User: The target is an Imm1 family immunity protein from Actinokineospora.

Target sequence: MTDEVPVLDRGWIAVDDLPRGVDLLAEVKRLNDAGVEVMWVWNLARHWAGDDDPEGEERQESLTFGVFNDRGVLTWRAGFRLWAPSSGLNAAWEDGRLAGMHDVAVPPRGVVPIEVVYSALAEFLSSGQRPNSIEWELGERMPGIPSDEE

Starting minibinder sequence: DDFPERIFVEMVEDVVAEALKKNLTEKQIRKALRKFMLEYGFYYVTQKEINKIVKLIMKIVKELKR

A model of the two together, with the target as the first chain:
């Protein structure tokens, strides 16, 4: 069933659903070491709330991580709030590709050196909790959404 | 100045397309919007902003059904 979809082709990865013997960090490193032409992004949680649990979405926590050669992506989701690394490199939003496939927005501060991504990913895979080695700040509030007045 | 307007518009277009295809109610559009926002990376959004986007989508859907 889900075993037919390679893990890195899944935009939404649950640790609880990983096939036995899969080393997600090793797979991510292998992909990036081969060189990538787009900023790959994934969403990682222990488990994902189902569509039939709207309160679960508000309690959902997850690590967004990504790779783009010598840099990558880290943000933390707590419900509908975004946390970003305080020392992130980018001042502007950047374009990423969810599982390498469709566009996803990467917020300011969400880009970090690749070794920071690997370290944070290893931490999350071990603890299931927000990585402690990262200084997190509430991410930039999304700019005003286009309104009727624009 | 670097808000990813192109990606945001793409997301809105996907929600509108789903609403038209499945003839979604406002409640169903609100649910679809939250799902698509997470898929496109727009998850730090207030309830007020969600309501504004839903209103925009409802307006577009009604115009396209005319």
């Amino acid at each position: 069933m889900t075993d037919e979809v390679p893990v890195l082709d899944r935009g939404w990865i649950a640790v609880d659903d990983l096939p036995r013997g899969v080393d997600l960090l090793a797979e991510v490193k292998r992909l990036n070491d081969a060189g990538v032409e787009v900023m790959w992004v994934w969403n990682l949680a222990r488990h994902w709330a189902g569509d039939d649990d709207p309160e679960g979405e508000e309690r959902q926590e997850s690590l967004t991580f990504g790779v783009f050669n010598d840099r990558g992506v880290l943000t933390w989701r707590a419900g509908f709030r975004l946390w970003a690394p305080s020392s992130g490199l980018n001042a502007a939003w950047e374009d990423g590709r969810l599982a390498g496939m469709h566009d996803v927005a990467v917020p300011p501060r969400g880009v970090v050196p690749i070794e920071v991504v690997y370290s944070a990913l290893a931490e999350f895979l071990s603890s299931g909790q927000r990585p402690n080695s990262i200084e997190w700040e509430l991410g930039e509030r999304m700019p005003g959404i286009p309104s009727d007045e624009e | 100045d670097d808000f990813p307007e192109r990606i945001f518009v793409e997301m809105v277009e996907d929600v509108v397309a789903e609403a038209l295809k499945k003839n979604l109610t406002e409640k169903q559009i609100r649910k679809a919007l939250r799902k698509f926002m997470l898929e496109y990376g727009f998850y730090y959004v207030t309830q007020k902003e969600i309501n504004k986007i839903v209103k925009l989508i409802m307006k577009i859907v009604k115009e396209l059904k005319r």

Advisor: All the structures and outcomes discussed here are computed predictions, not laboratory measurements.

User: What happens to binding if we change the binder's isoleucine 7 to asparagine and phenylalanine 8 to arginine?

Advisor: Predicted binding gets far weaker, so the starting design stays. In the binder's first helix, Ile7 originally rests against target Asp103, and Phe8 against target Ile145 and Pro146. The mutant cannot be placed reliably on the target. Losing hydrophobic packing is a plausible cause, but neither change can be singled out.

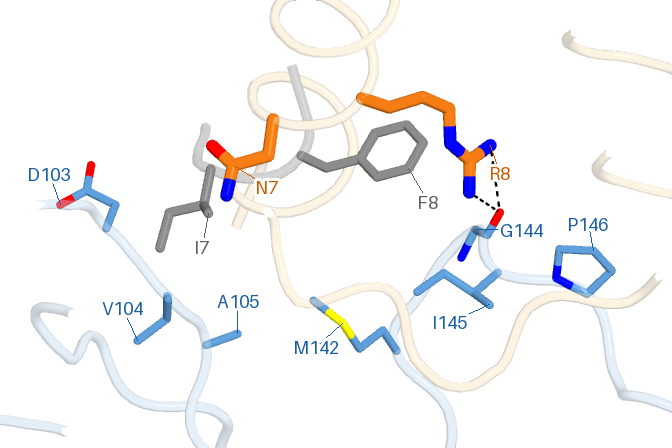
Isoleucine 7 to asparagine and phenylalanine 8 to arginine near target Asp103, Ile145 and Pro146, with old side chains gray, new ones orange and target residues blue. These views use one predicted model apiece and draw its polar contacts as dashes; only those that persist from model to model count as bonds in the text.

User: Would you expect tyrosine 44 to glutamine to loosen the binder's hold?

Advisor: No, it is predicted to tighten it, making this the best design so far. Both versions of this loop residue form a backbone hydrogen bond with target Phe80 and touch target Arg81, Leu82 and Arg141. Glutamine gives up packing against target Leu138 and Glu140 but hydrogen-bonds to the backbone of target Leu82 and Gly139. Its flexible amide probably suits these backbone groups better than a bulky ring does.

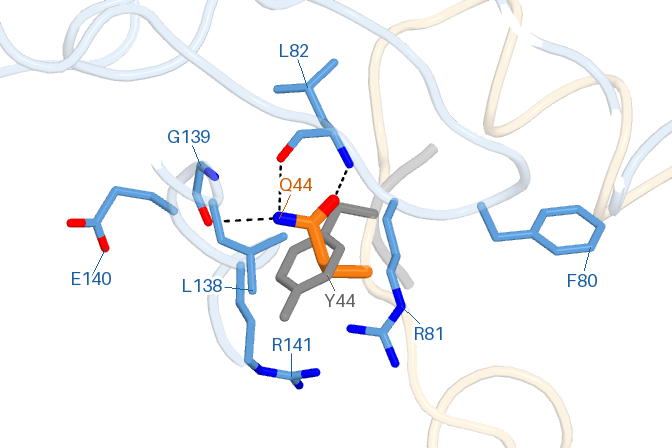
Tyrosine 44 to glutamine, with target Phe80, Leu82 and Gly139.

User: Would you expect arginine 34 to lysine to destabilise the complex?

Advisor: No, predicted stability stays about the same, and the change is not kept. Arg34, in the binder's second helix, lies against target Phe80, whereas lysine finds no lasting partner. That contact seems to contribute little.

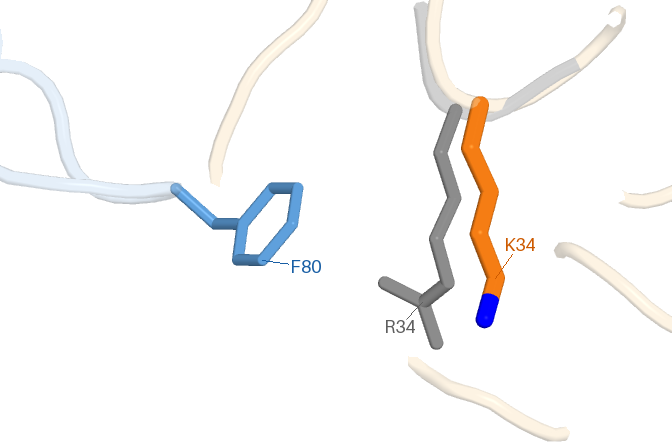
Arginine 34 to lysine, beside target Phe80.

User: Does the lysine 52 to arginine mutant enhance binding?

Advisor: No, computed binding is essentially unaltered, so lysine stays. From the binder's third helix, Lys52 only grazes target Ser147 and Glu149, and arginine merely brushes target Pro146. Neither long, positive side chain engages this loop firmly.

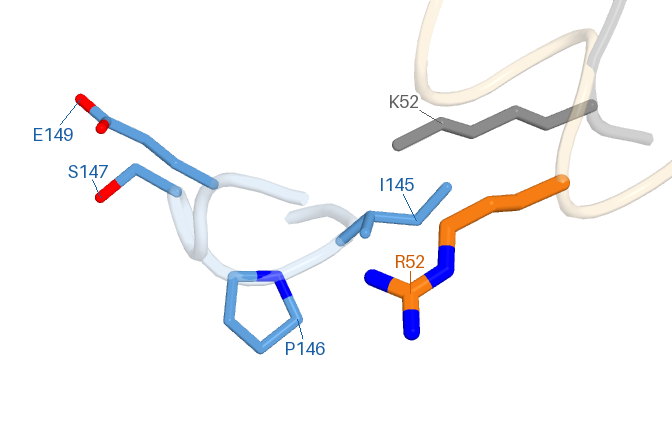
Lysine 52 to arginine, near target Pro146, Ser147 and Glu149.

User: Weaker or stronger: the binder with phenylalanine 42 to isoleucine and lysine 52 to leucine?

Advisor: Much stronger in the prediction, and both changes enter the best design so far. In the binder's loop, Phe42 touches target Ala105 and Met142, while isoleucine keeps only Met142. Leu52 settles against target Ser147 and Asp148, a stretch that lysine hardly engages. Binder Phe3 also moves from target Met142 and Pro143 to Trp93, Glu94 and Asp95. The aliphatic side chains may let the binder seat better, though the credit cannot be divided between them.

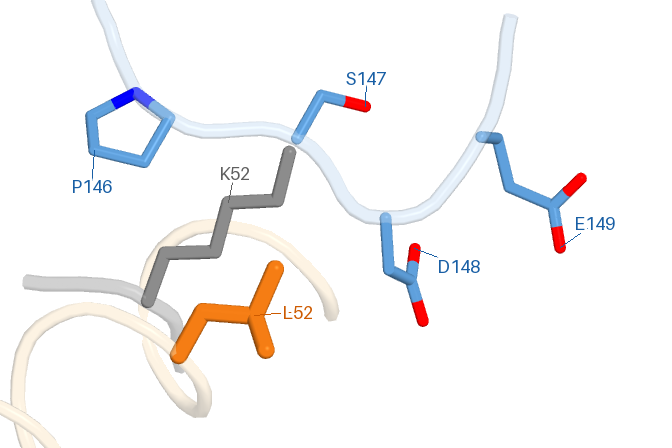
Lysine 52 to leucine, with target Ser147 and Asp148.

User: What happens to binding if we go with phenylalanine 3 to methionine and glutamate 39 to methionine?

Advisor: It is predicted to improve, and this becomes the best design so far. Met3, in the binder's first helix, keeps the ring's contacts with target Trp93, Glu94 and Asp95. In the second helix, Glu39 hydrogen-bonds to target Trp12 and touches target Leu98, whereas Met39 lies against target His102. Flexible, nonpolar methionine may adapt well to these surfaces, but either change could be responsible.

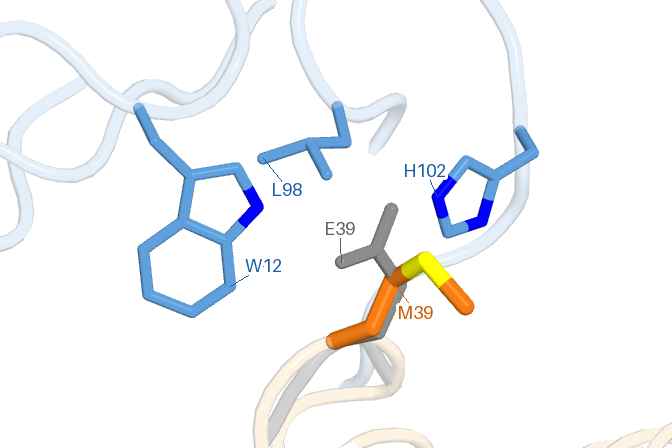
Glutamate 39 to methionine, with target Trp12, Leu98 and His102.

User: Would you expect leucine 38 to proline with glutamate 49 to aspartate to loosen the hold?

Advisor: Yes, the modelled hold loosens, and both are dropped. Binder Pro38 retains leucine's contacts with target Arg77 and Phe80 and adds target Trp12. Binder Asp49, like glutamate, forms a salt bridge with target Arg141 and touches target Ile145. These contacts don't explain the loss, although both new residues generally favor helices less than those they replace.

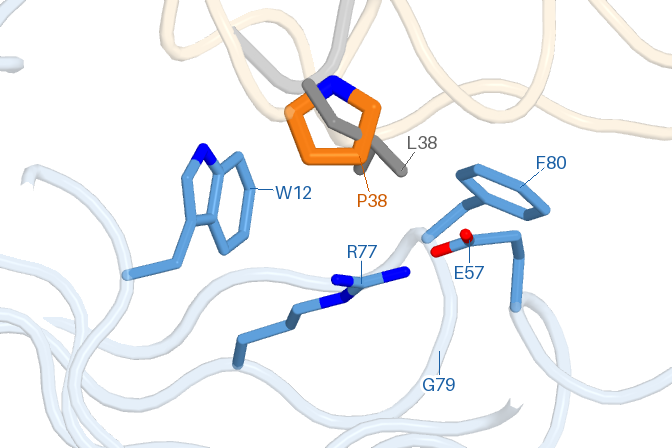
Leucine 38 to proline, with target Trp12, Arg77 and Phe80.

User: Would phenylalanine 8 to tyrosine with arginine 34 to lysine destabilise the complex?

Advisor: No, its computed stability is about the same, and neither is adopted. Binder Tyr8 keeps phenylalanine's contact with target Pro146 but loses Ile145, while binder Lys34 takes over arginine's contact with target Phe80. Retaining a ring and a positive charge probably makes these mild changes.

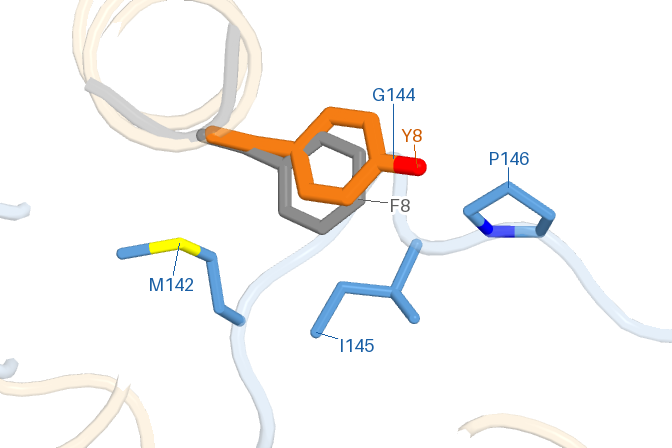
Phenylalanine 8 to tyrosine, beside target Ile145 and Pro146.

User: Does glutamate 10 to lysine, together with arginine 34 to lysine, enhance binding?

Advisor: No, predicted binding is about level, so the best design so far stands. Glu10, in the binder's first helix, sits near the similarly negative target Asp103, and lysine turns that pairing into a salt bridge. Binder position 34 still touches target Phe80. The new bridge brings no evident gain, perhaps because water screens these charges.

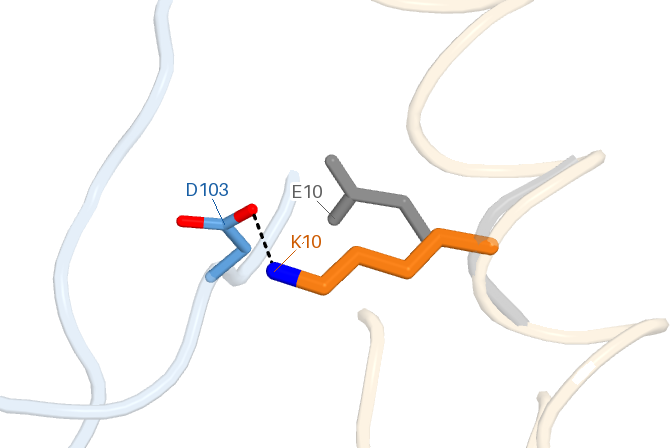
Glutamate 10 to lysine, beside target Asp103.

User: Weaker or stronger: phenylalanine 8 to tyrosine with leucine 64 to lysine?

Advisor: Neither, by the prediction, and the pair is set aside. Here binder Tyr8 touches both target Ile145 and Pro146, as phenylalanine does, so the added hydroxyl appears to offer little. Position 64, in the binder's third helix, makes no persistent target contact with either side chain.

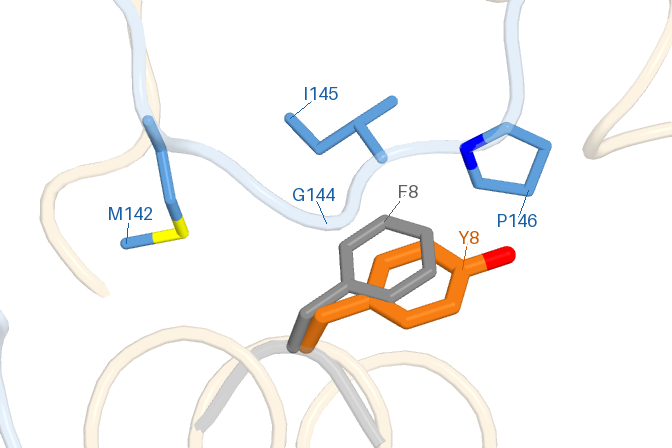
Phenylalanine 8 to tyrosine, with target Met142, Ile145 and Pro146.

User: What happens to binding with glutamine 44 to methionine and valine 45 to aspartate?

Advisor: It is predicted to weaken, so neither is kept. Binder Met44 preserves the backbone bond with target Phe80 but loses glutamine's hydrogen bonds to target Leu82, Gly139 and Arg141. Binder Asp45 trades valine's packing against target Ile145 for a salt bridge with target Arg141. The bridge apparently cannot compensate, though either change could cause the decline.

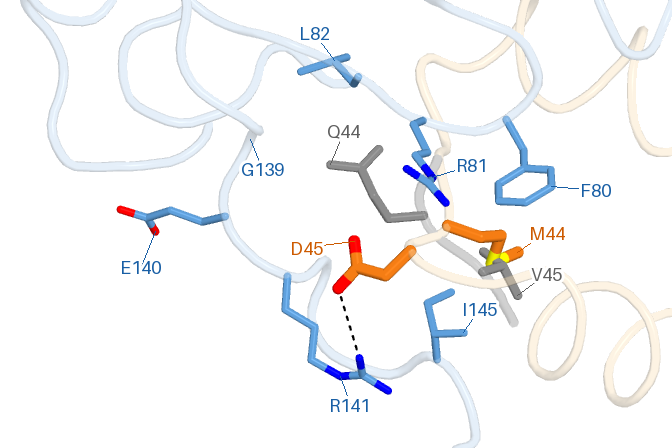
Glutamine 44 to methionine and valine 45 to aspartate, with target Leu82, Gly139, Arg141 and Ile145.

User: Would you expect glutamate 49 to aspartate alone to loosen the hold?

Advisor: Yes, the predicted hold loosens greatly, and glutamate stays. This third-helix residue keeps its salt bridge with target Arg141 and its contact with target Ile145. Elsewhere, however, binder Leu38 leaves target Phe80, binder Tyr43 leaves target Arg81, and binder Gln44 loses its bond to target Gly139. The shorter side chain may preserve its bridge at the expense of the surrounding fit. It could also account for the earlier loss alongside proline 38, though why that pair suffers less is unclear.

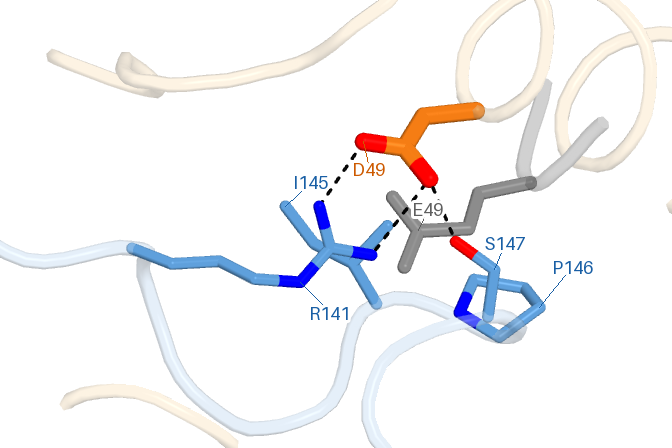
Glutamate 49 to aspartate, with target Arg141 and Ile145.

User: Would you expect leucine 38 to isoleucine and glutamine 44 to asparagine to destabilise the complex?

Advisor: No, modelled stability is roughly unchanged, and the best design so far remains. Binder Ile38 keeps target Arg77 and Phe80 and adds Trp12 and Glu57. Binder Asn44 loses the bond to target Arg141 and shifts its packing to target Leu138, but still hydrogen-bonds to target Phe80, Leu82 and Gly139. This suggests that the amide matters more than its exact reach.

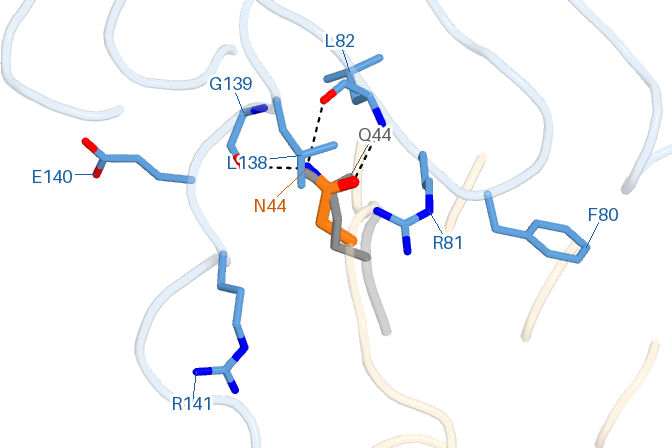
Glutamine 44 to asparagine, with target Phe80, Leu82, Leu138 and Gly139.

User: Does the mutant with tyrosine 43 to glycine and glutamine 44 to methionine enhance binding?

Advisor: No, it sharply reduces predicted binding and is discarded. Binder Tyr43 nestles among target Arg77, Phe80, Arg81 and Leu82, a patch that glycine can only skim. Binder Met44 lies against the target but makes none of glutamine's hydrogen bonds, even the backbone one to target Phe80. Removing the ring and amide together probably unseats the loop, and glycine's flexibility may add to the cost.

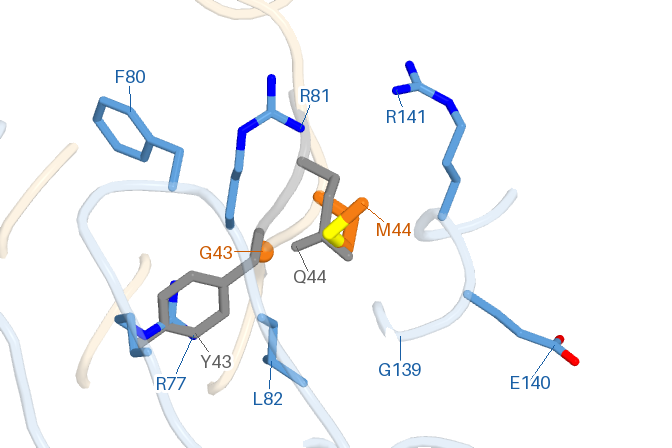
Tyrosine 43 to glycine and glutamine 44 to methionine, with target Arg77, Phe80, Arg81 and Leu82.

User: Weaker or stronger: the binder with glutamate 5 to glutamine?

Advisor: Neither, as computed, so glutamate stays. Both side chains at this first-helix position only brush target Pro143 and Gly144, so the charge seems unimportant there.

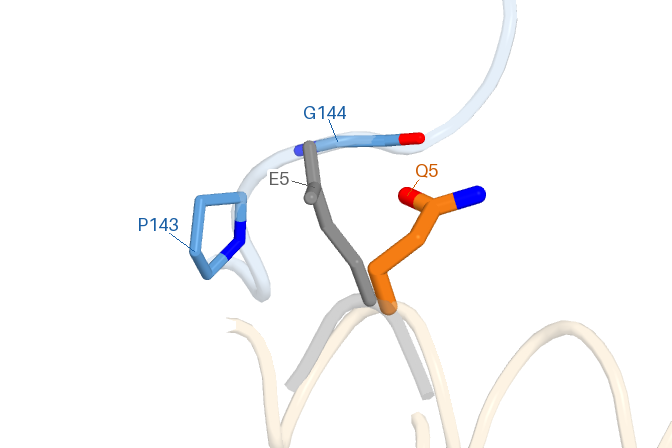
Glutamate 5 to glutamine, near target Pro143 and Gly144.

User: What happens to binding if we go with glutamate 10 to arginine?

Advisor: Predicted binding gets weaker, and the change is dropped. Binder Arg10 replaces the like-charge pairing with a salt bridge to target Asp103, but binder Arg6 loses its bridges to target Asp95 and Asp103. The new arginine may displace a more valuable neighbor. That fits the neutral mutant containing lysine 10, where Arg6 keeps its partners.

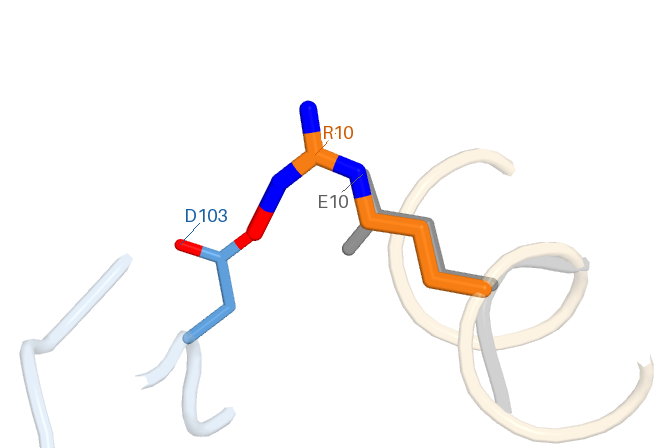
Glutamate 10 to arginine, beside target Asp103.

User: Would you expect arginine 6 to serine with isoleucine 42 to valine to loosen the hold?

Advisor: Yes, the computed hold is far looser, so neither carries forward. Binder Ser6 has no stable target contact, forfeiting arginine's salt bridges with target Asp95 and Asp103. Binder Val42 still touches target Met142, though nearby Tyr43 loses target Arg81 and Gln44 loses its bond to target Arg141. The missing bridges are a likely cause, but the smaller valine may contribute.

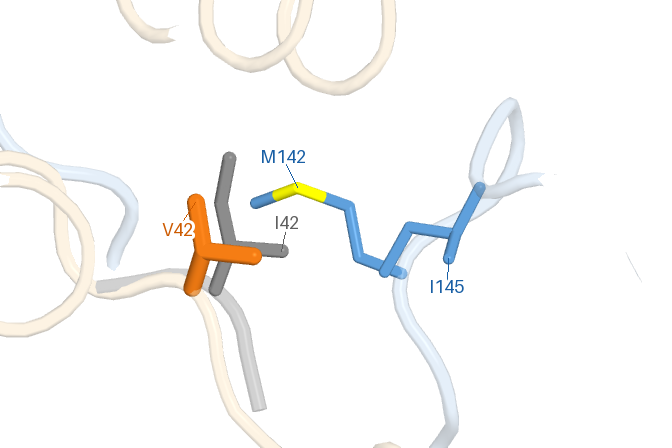
Isoleucine 42 to valine, with target Met142 and Ile145.

User: Would isoleucine 7 to methionine with isoleucine 42 to glutamine destabilise the complex?

Advisor: Yes, it is predicted to be much less stable, and both are rejected. Binder Met7 adds target Val104 to isoleucine's contacts with target Asp103 and Ala105. Binder Gln42 leaves target Met142 and hydrogen-bonds with target Thr64, Thr75 and Ala105. The whole binder shifts: its Arg6 loses the salt bridges and its Phe8 leaves target Ile145. Whichever change drives the move, the new bonds seem a poor trade.

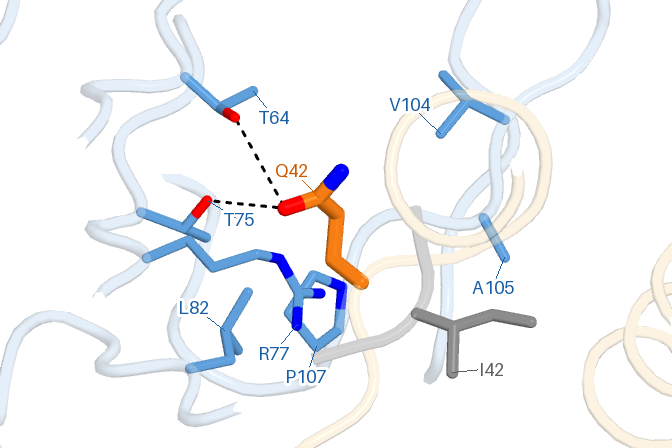
Isoleucine 42 to glutamine, with the old binder overlaid on the new pose near target Thr64, Thr75 and Ala105.

User: Which design is best overall?

Advisor: The one combining phenylalanine 3 to methionine, glutamate 39 to methionine, phenylalanine 42 to isoleucine, tyrosine 44 to glutamine and lysine 52 to leucine. It is predicted to bind far better than the start, with a confidently modelled interface.

Its sequence is: DDMPERIFVEMVEDVVAEALKKNLTEKQIRKALRKFMLMYGIYQVTQKEINLIVKLIMKIVKELKR

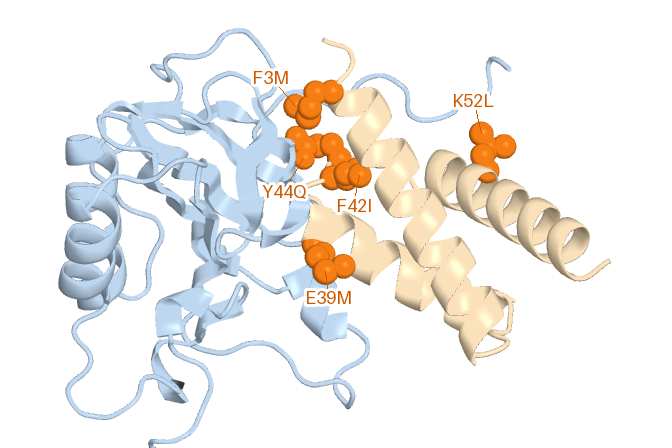
The final complex, with the target pale blue, the binder pale orange and side chains that differ from the start as orange spheres.

User: What does this target want from a binder?

Advisor: The predictions favor a binder loop that combines packing with hydrogen bonds to the target's backbone. That means an amide at 44 for target Leu82 and Gly139, tyrosine at 43 for the patch around target Phe80, and isoleucine at 42 against target Met142. Of these, only the benefit of glutamine 44 is shown by a change made alone.

In the helices, they favor full-length glutamate at 49 for target Arg141 and, judging from paired changes, arginine at 6 for target Asp95 and Asp103. Paired changes also support a hydrophobic residue at 7, an aromatic ring at 8 against target Ile145 and Pro146, methionines at 3 and 39, and leucine at 52.

They disfavor aspartate at 49, arginine at 10, and mutants that put strongly polar residues at 7 and 8, 42 or 45, or strip the loop of its ring and amide. Modest changes at 5 and 34 make little difference. Here, a new salt bridge or hydrogen bond does not by itself improve predicted binding, so check which existing contacts it costs.